The target was a metalloregulator ArsR/SmtB family transcription factor from an Omnitrophica bacterium.

Target sequence: MELKRLRQILKALGDDTRLRIINLLKTRRLTVKEIHSALKISQPAASKHLITLRLLKIVNDKREGNFIYYSLSKDPEIEKIISFIFEEFKNLPAFVNDREKLGFAPLR

Starting antibody Fv, numbered sequentially along each chain: VH: QVQLQQSGAELARPGASVKLSCKASGYTFTKGAISWVKQRTGQGLEWIGENNLRLDIAYHNEKFRGKATLTADKSSSTAYVQLSSLTSEDSAVYFCARNNAEALLAYWGQGTLVTVSA VL: DVLMTQTPLSLPVSLGDQASISCRSSQSLLYFYGQTFLEWYLQKPGQSPKLLIYKVSNRASGVPDRFSGSGSGTDFTLKISRVEAEDLGVYYCFQTLYHPPTFGGGTKLEIK

Modelled complex:
């Protein structure tokens, strides 16, 4: 990984909304509708953040039927960075609250 | 304890519609999702769709788009599936099922037999 | 749609035998943190299906320890170490990673 790439990833993660999106996507693939509803933000706002994450290849999208599903990248370096951050901070109140809004149990 | 009580058997004519119910108890209805599953006699299982009641989002298997409509009444803790334009292909047992933290279909209703005959 | 292929279609056994049921998916069911979205269900004659296993290898509450699940990626197995009469019925694998969630065709466990 080049230094410029690392900086771009860290800048993308330096946003409350994008951290909350990634926290949700750790549990399973999600549609924009699920994401914006759980975070209580507008669909255009969620879409804008998802486009940013996709352009940086932190997330992928895939059309399945009438829905577009977002998922975390399978790139091992992205997985390592996200795991490092979220393993320590998975129980921040905002992250726990967001996961509960999806109707899932907390990660175990 | 979680219970899902489904409505009684339906006998219908081709072209009609039926609305099946699934009454939930033993948990907070709006904290989960209710799926519907079809099983034709002596055959396997097909997932029809789910109503995620926490987020107010319904998902359908594309195969059942236009055939099955998922709704719910939060005040009575009851989920519904309406089957429209019935044909003999719609004769089956229809199950409702609720997720838990670990699995999509953790608790099942007893099933409702729908028979479509001319 | 993700195709779920179960073998065998029918598995005749004697009580007390070990049984092994295979499930293969047309796409990997692996997700982030090694999570794998594969479930197993048993439908006993005349009953609704019942959850046995979630995320490949975790037994649901009340499921005896003679049931074990294993596998990864696209290739999964359910084993029953000592078959009892109450284990007879049809076993289904089920994936929930991709939309729509899809069942395998079923494996009927029955007495020889």
């Amino acid at each position: 990984m080049e230094l410029k790439r690392l900086r771009q990833i860290l800048k993308a993660l330096g946003d409350d909304t994008r951290l909350r999106i990634i926290n949700l996507l750790k549990t399973r693939r999600l549609t924009v509708k699920e994401i914006h509803s759980a975070l209580k933000i507008s669909q255009p706002a969620a879409s804008k953040h998802l486009i940013t994450l996709r352009l940086l290849k932190i997330v992928n999208d895939k059309r399945e039927g009438n829905f577009i599903y977002y998922s975390l990248s399978k790139d091992p370096e992205i997985e390592k960075i996200i795991s490092f951050i979220f393993e320590e901070f998975k129980n921040l109140p905002a992250f726990v609250n967001d996961r509960e809004k999806l109707g899932f149990a907390p990660l175990r | 304890q979680v219970q899902l009580q489904q409505s009684g058997a339906e006998l219908a004519r081709p072209g009609a519609s039926v609305k099946l119910s699934c009454k939930a108890s033993g948990y907070t209805f709006t904290k989960g999702a209710i799926s519907w599953v079809k099983q034709r006699t002596g055959q396997g299982l097909e997932w029809i769709g789910e109503n995620n009641l926490r987020l107010d989002i319904a998902y359908h298997n594309e195969k059942f788009r236009g055939k099955a409509t998922l709704t719910a009444d939060k005040s009575s803790s009851t989920a519904y599936v309406q089957l429209s334009s019935l044909t003999s292909e719609d004769s089956a047992v229809y199950f409702c099922a609720r997720n838990n933290a670990e699995a999509l279909l953790a608790y099942w209703g007893q099933g409702t037999l729908v028979t479509v005959s001319a | 749609d993700v195709l779920m292929t179960q073998t065998p279609l029918s598995l005749p056994v004697s009580l007390g035998d070990q049984a092994s049921i295979s499930c293969r998916s047309s796409q990997s069911l692996l997700y982030f943190y090694g999570q794998t979205f594969l479930e197993w269900y048993l439908q006993k004659p005349g009953q609704s299906p019942k959850l046995l296993i979630y995320k490949v290898s975790n037994r649901a509450s009340g499921v005896p320890d003679r049931f074990s699940g294993s596998g990864s990626g696209t290739d999964f197995t359910l084993k029953i170490s000592r078959v009892e009469a109450e284990d007879l019925g049809v076993y289904y694998c089920f994936q929930t990673l991709y939309h729509p969630p899809t069942f395998g065709g079923g494996t009927k466990l029955e007495i020889k």

All structures and effects came from comparing computer predictions of the interface, and none was measured.

## Step 1: CDR-H2 and CDR-L1

Heavy-chain R54N, I57L and Y59K with light-chain Y31T were predicted to weaken binding greatly. Light-chain Tyr31 had hydrogen-bonded to the backbone of target Leu25 and Leu72, whereas threonine made no lasting contact, probably for lack of reach. Heavy-chain Lys59 traded hydrogen bonds to target Thr31 and Glu34 for a Glu34 salt bridge, and Leu57 kept isoleucine's contacts. Losing Tyr31 was a plausible cause, though not an isolated one.

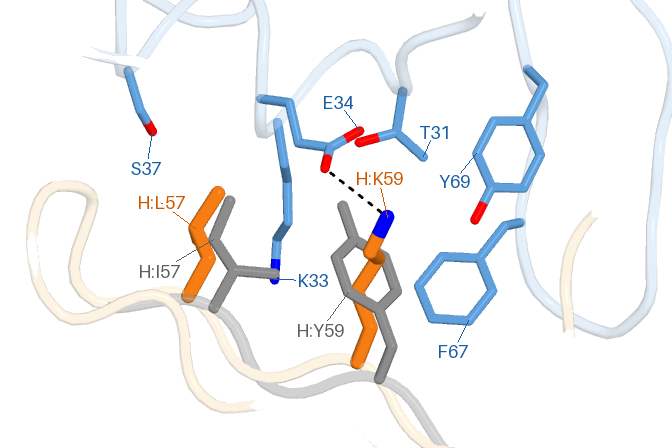
Heavy-chain Y59K and I57L near target Thr31, Lys33 and Glu34, with old side chains gray, new ones orange and target residues blue. Each close-up shows one of several predicted models, with close polar atoms joined by dashes; the discussion ignores those that don't recur across predictions.

## Step 2: Threonines and a tryptophan

With heavy-chain R54T and light-chain Q35T, F37T and H99W, predicted affinity decreased sharply. The light-chain threonines replaced neither Gln35's hydrogen bond to the target Lys26 backbone nor Phe37's packing against target Arg28. Trp99 lacked histidine's hydrogen bond to target Tyr69, and heavy-chain Thr54 lost arginine's bond to the target Glu100 backbone.

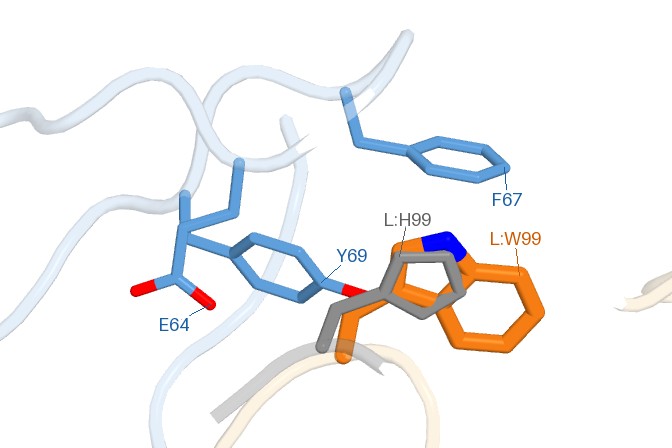
Light-chain H99W beside target Glu64, Phe67 and Tyr69.

## Step 3: Light-chain Y33E

Light-chain Y33E, in CDR-L1, was predicted to strengthen binding. Tyrosine had simply rested against target Lys26 and Ser83. Glutamate formed a salt bridge with Lys26 and a hydrogen bond to Ser83, while its backbone bonded to target Glu79. A carboxylate apparently suited these polar neighbours better than a ring did. This design became the parent.

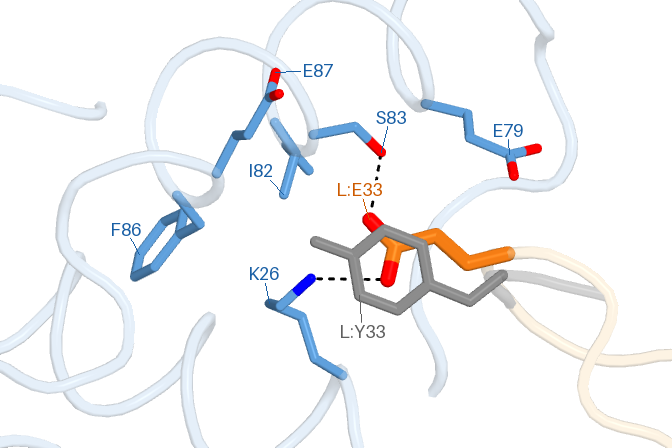
Light-chain Y33E among target Lys26, Glu79 and Ser83.

## Step 4: Heavy-chain T28I

Heavy-chain T28I left predicted affinity essentially unchanged. This CDR-H1 threonine had no stable target contact, and isoleucine only grazed target Arg108, suggesting that the position was too peripheral to matter. The change was not kept.

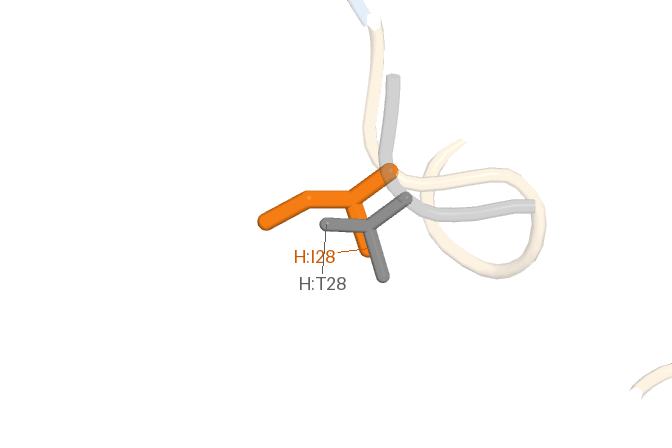
Heavy-chain T28I, with no target residue near enough to draw.

## Step 5: Nonpolar replacements

The variant carrying heavy-chain R54I and light-chain Y31I, E33F and F37G was predicted to bind much more weakly. It could not be placed reliably on the target, so its contacts were unknown. Chemically, the new side chains could supply neither light-chain Glu33's salt bridge nor the hydrogen bonds of light-chain Tyr31 and heavy-chain Arg54.

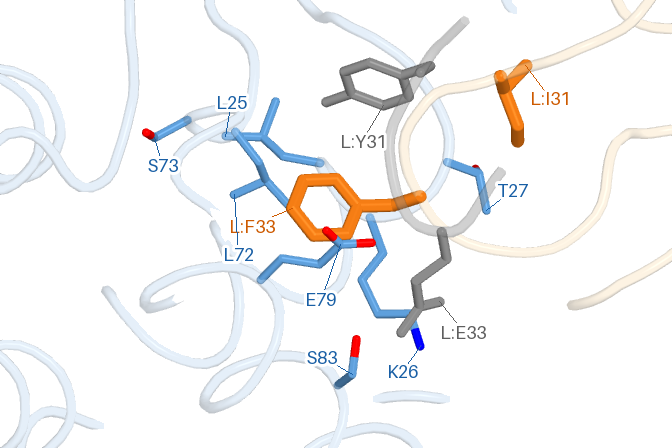
Light-chain E33F and Y31I with target Leu25, Lys26, Leu72 and Ser83.

## Step 6: Across the heavy-chain loops

Predicted affinity increased with heavy-chain A33I, R54H, N99R and A101G. Ile33 reached target Leu102 and Gly103, where alanine had made no regular contact. Gly101 exchanged packing on target Pro106 for a backbone-to-backbone hydrogen bond with Gly103, perhaps helped by glycine's flexibility. His54 stayed against target Lys101 but lost arginine's bond to the Glu100 backbone.

Heavy-chain position 99 switched from target Phe104 to Arg28, bringing like charges together. The pose also shifted, so no single change could be credited. All four joined light-chain Y33E in the new parent.

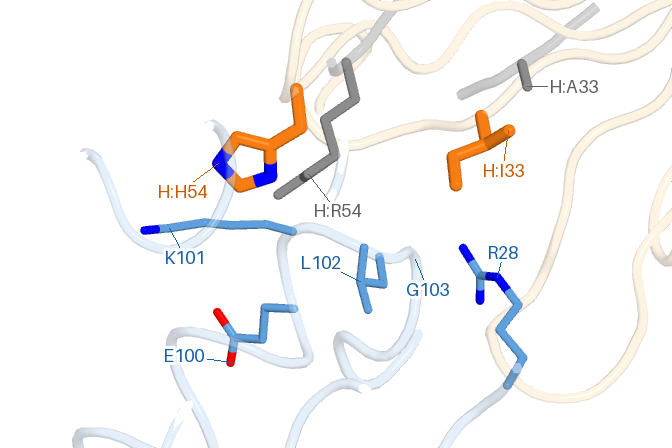
Heavy-chain R54H and A33I near target Glu100, Lys101, Leu102 and Gly103.

## Step 7: Tyrosines out and in

Together, heavy-chain Y59V, N100Y and Y107F and light-chain Y31R were predicted to be very harmful. No dependable pose emerged. In the parent, heavy-chain Asn100 and Tyr107 had hardly met the target, so the likelier costs were light-chain Tyr31 and heavy-chain Tyr59, which both combined packing with hydrogen bonding.

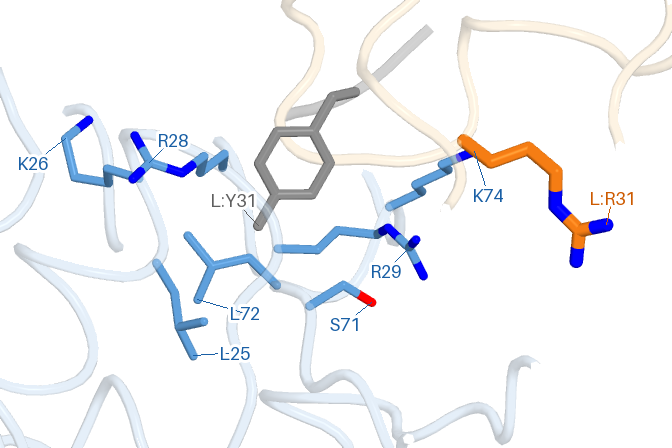
Light-chain Y31R, overlaid on the parent's pose, near target Leu25, Arg28, Arg29 and Leu72.

## Step 8: CDR-H1, CDR-L1 and CDR-L3

Heavy-chain I33D plus light-chain E33T, F37Y and L97F brought a large decrease in predicted affinity. The binding geometry was too uncertain to read. Possible reasons were the charge introduced where heavy-chain Ile33 had touched target Leu102, and the removal of light-chain Glu33's charge beside target Lys26.

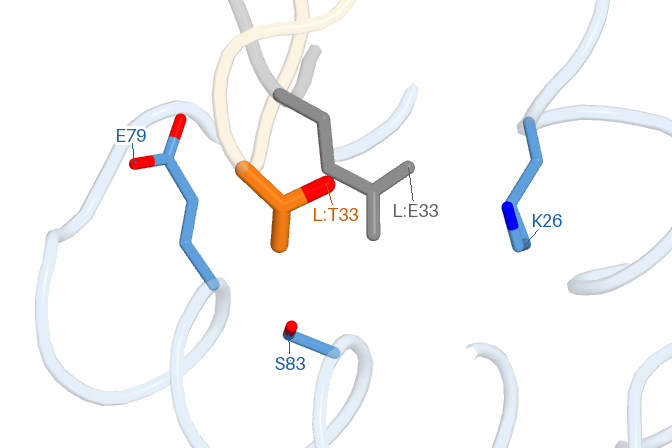
Light-chain E33T with target Lys26, Glu79 and Ser83.

## Step 9: CDR-L1 and heavy-chain Tyr59

Combining heavy-chain Y59R with light-chain L30R, F32Y and E33N was predicted to weaken binding. Light-chain Asn33 lost the salt bridge to target Lys26 and only brushed the surface, while Arg30 found no partner. Light-chain Tyr32 kept phenylalanine's packing and added a hydrogen bond to the target Ser83 backbone. Heavy-chain Arg59 paired with target Glu34 but also approached Arg28. The lost bridge and this repulsion may have outweighed the gains.

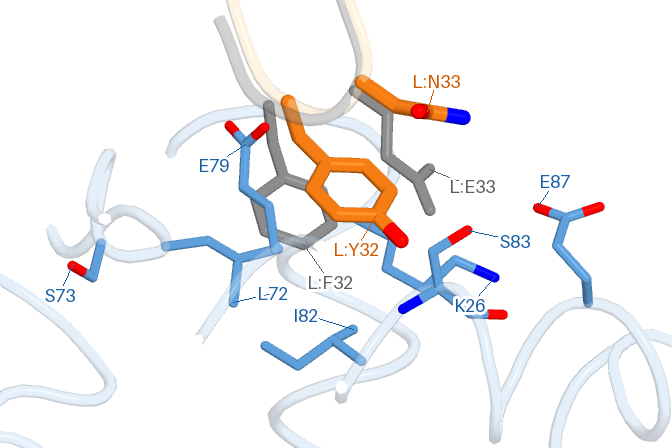
Light-chain F32Y and E33N near target Lys26, Leu72, Glu79 and Ser83.

## Step 10: Light-chain H99N

On its own, light-chain H99N was predicted to be harmless, with no clear gain. Asparagine retained this CDR-L3 position's backbone hydrogen bond to target Glu64 and its packing against Tyr69. It lost the hydrogen bond to Tyr69 and the contact with target Phe67, which therefore seemed dispensable. The parent kept histidine.

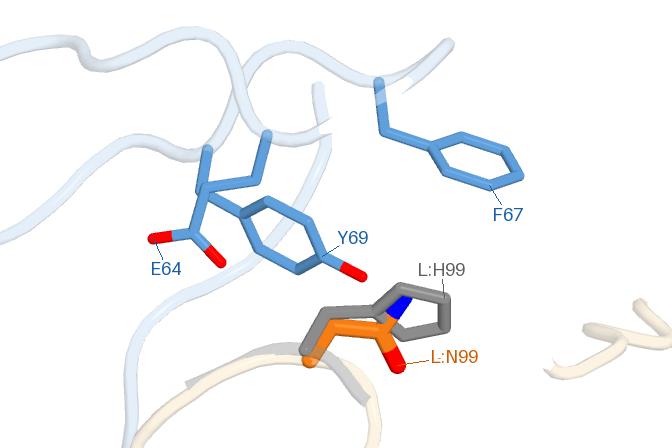
Light-chain H99N next to target Glu64, Phe67 and Tyr69.

## Step 11: Heavy-chain Y59K

With heavy-chain Y59K alone, the antibody was predicted to bind about as tightly as the parent. Lysine gave up target Thr31 but still lay against Glu34 and Phe67, and a salt bridge to Glu34 and a hydrogen bond to target Tyr69 probably compensated. This pointed to the other changes as the trouble in step 1, although the parent there was different. Tyr59 stayed.

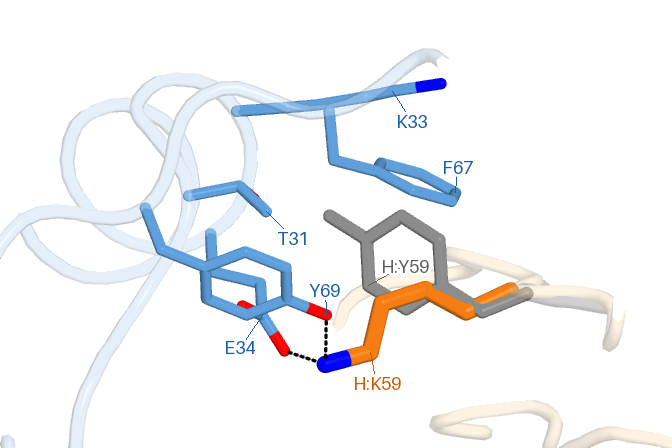
Heavy-chain Y59K among target Thr31, Glu34, Phe67 and Tyr69.

## Step 12: Light-chain loops

Light-chain Y31T, F32L, Q35T and H99I were predicted to weaken binding severely. The complex could not be modelled with confidence. The parent's Tyr31 and Gln35 had bonded to the target backbone, and Phe32 had nestled among target Lys26, Leu72, Glu79 and Ile82. Shrinking them together may have dismantled much of CDR-L1's grip.

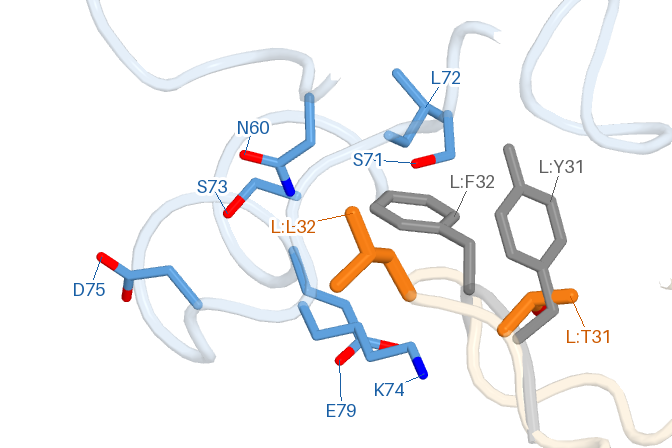
Light-chain F32L and Y31T, overlaid on the parent's pose, near target Ser71, Leu72 and Glu79.

## Step 13: CDR-H2, CDR-H3 and CDR-L3

Predicted affinity fell steeply with heavy-chain H54N, I57Y and R99Q and light-chain H99V. Heavy-chain Gln99 removed the like-charge pairing with target Arg28, and both it and Asn54 gained hydrogen bonds to the target backbone. However, heavy-chain Tyr57 lost contact with target Glu34, and Ile33 with target Leu102. Light-chain Val99 lacked the hydrogen bond to target Tyr69. These mixed effects did not clearly explain so large a drop.

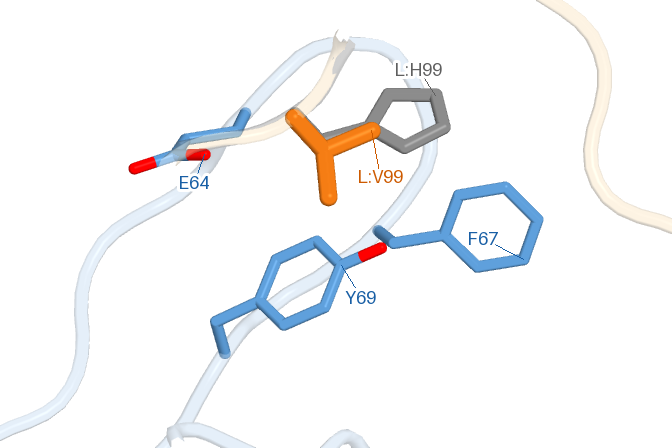
Light-chain H99V facing target Glu64, Phe67 and Tyr69.

## Step 14: Around the CDR3 loops

Heavy-chain I57M, N100D and G101Y, alongside light-chain H99Y, were predicted to be strongly harmful. Heavy-chain Met57 preserved isoleucine's contacts, and Asp100 remained marginal. Tyr101 bonded to the backbone of target Phe104 instead of Gly103, while heavy-chain Ile33 left target Leu102 and Asn52 lost its bond to target Lys101. The bulkier residue may have displaced this target segment, but it was not tested alone.

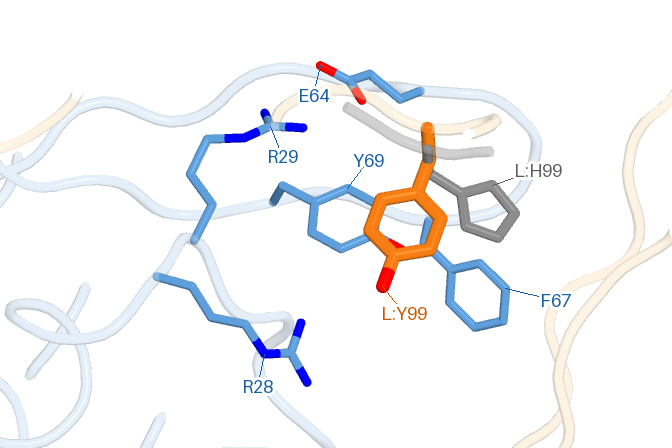
Light-chain H99Y with target Arg29, Glu64, Phe67 and Tyr69.

## Step 15: Ring substitutions

The design with heavy-chain H54F and light-chain F37W, Y98H and H99V was predicted to bind more weakly. Light-chain Trp37 lay against target Phe104 instead of Arg28, and His98 only skimmed target Arg29, where tyrosine had packed. Aromatic rings often pair well with arginine, so these losses may have outweighed a new salt bridge between heavy-chain Lys31 and target Glu100.

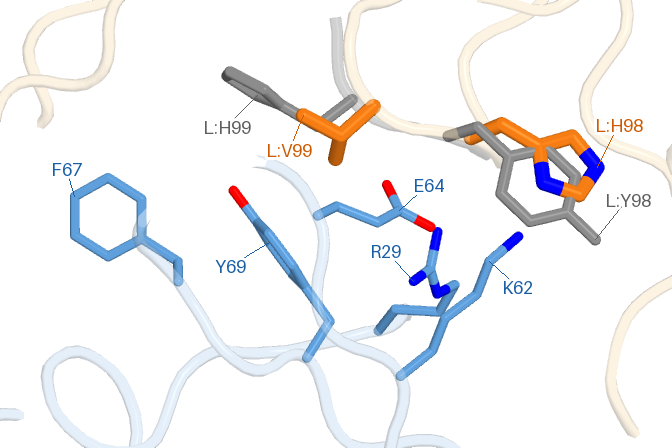
Light-chain H99V and Y98H near target Arg29, Glu64 and Tyr69.

## The final design and its lessons

The best design came from step 6, carried light-chain Y33E and heavy-chain A33I, R54H, N99R and A101G, and was predicted to bind far more tightly than the start, with a confidently modelled interface.

Final sequence: VH: QVQLQQSGAELARPGASVKLSCKASGYTFTKGIISWVKQRTGQGLEWIGENNLHLDIAYHNEKFRGKATLTADKSSSTAYVQLSSLTSEDSAVYFCARRNGEALLAYWGQGTLVTVSA VL: DVLMTQTPLSLPVSLGDQASISCRSSQSLLYFEGQTFLEWYLQKPGQSPKLLIYKVSNRASGVPDRFSGSGSGTDFTLKISRVEAEDLGVYYCFQTLYHPPTFGGGTKLEIK

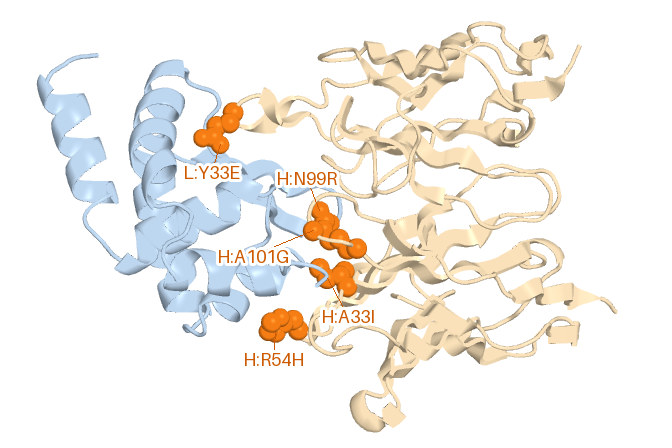
The final complex, with the target pale blue, the binder pale orange and side chains that differ from the start as orange spheres.

On the light chain, the predictions favored glutamate at position 33 opposite target Lys26, the only gain traced to a single change. They also favored keeping Tyr31 and Gln35 for hydrogen bonds to the target backbone, Phe32 for packing, and Phe37 and Tyr98 against target Arg28 and Arg29, though this evidence came from combined changes. Position 99 bonded through its backbone and accepted histidine or asparagine.

On the heavy chain, they favored hydrophobic Ile33, His54 and small Gly101 along target Lys101 to Gly103, as a set with Arg99. Position 59 took tyrosine or lysine, both long enough to pack against target Glu34 and Phe67 while offering a polar tip.

The changes to avoid were replacing light-chain Tyr31, removing light-chain Glu33's charge and, more tentatively, putting an acid at heavy-chain 33 or bulk at heavy-chain 101. Every combination containing one of these lowered predicted affinity, even when new contacts formed elsewhere.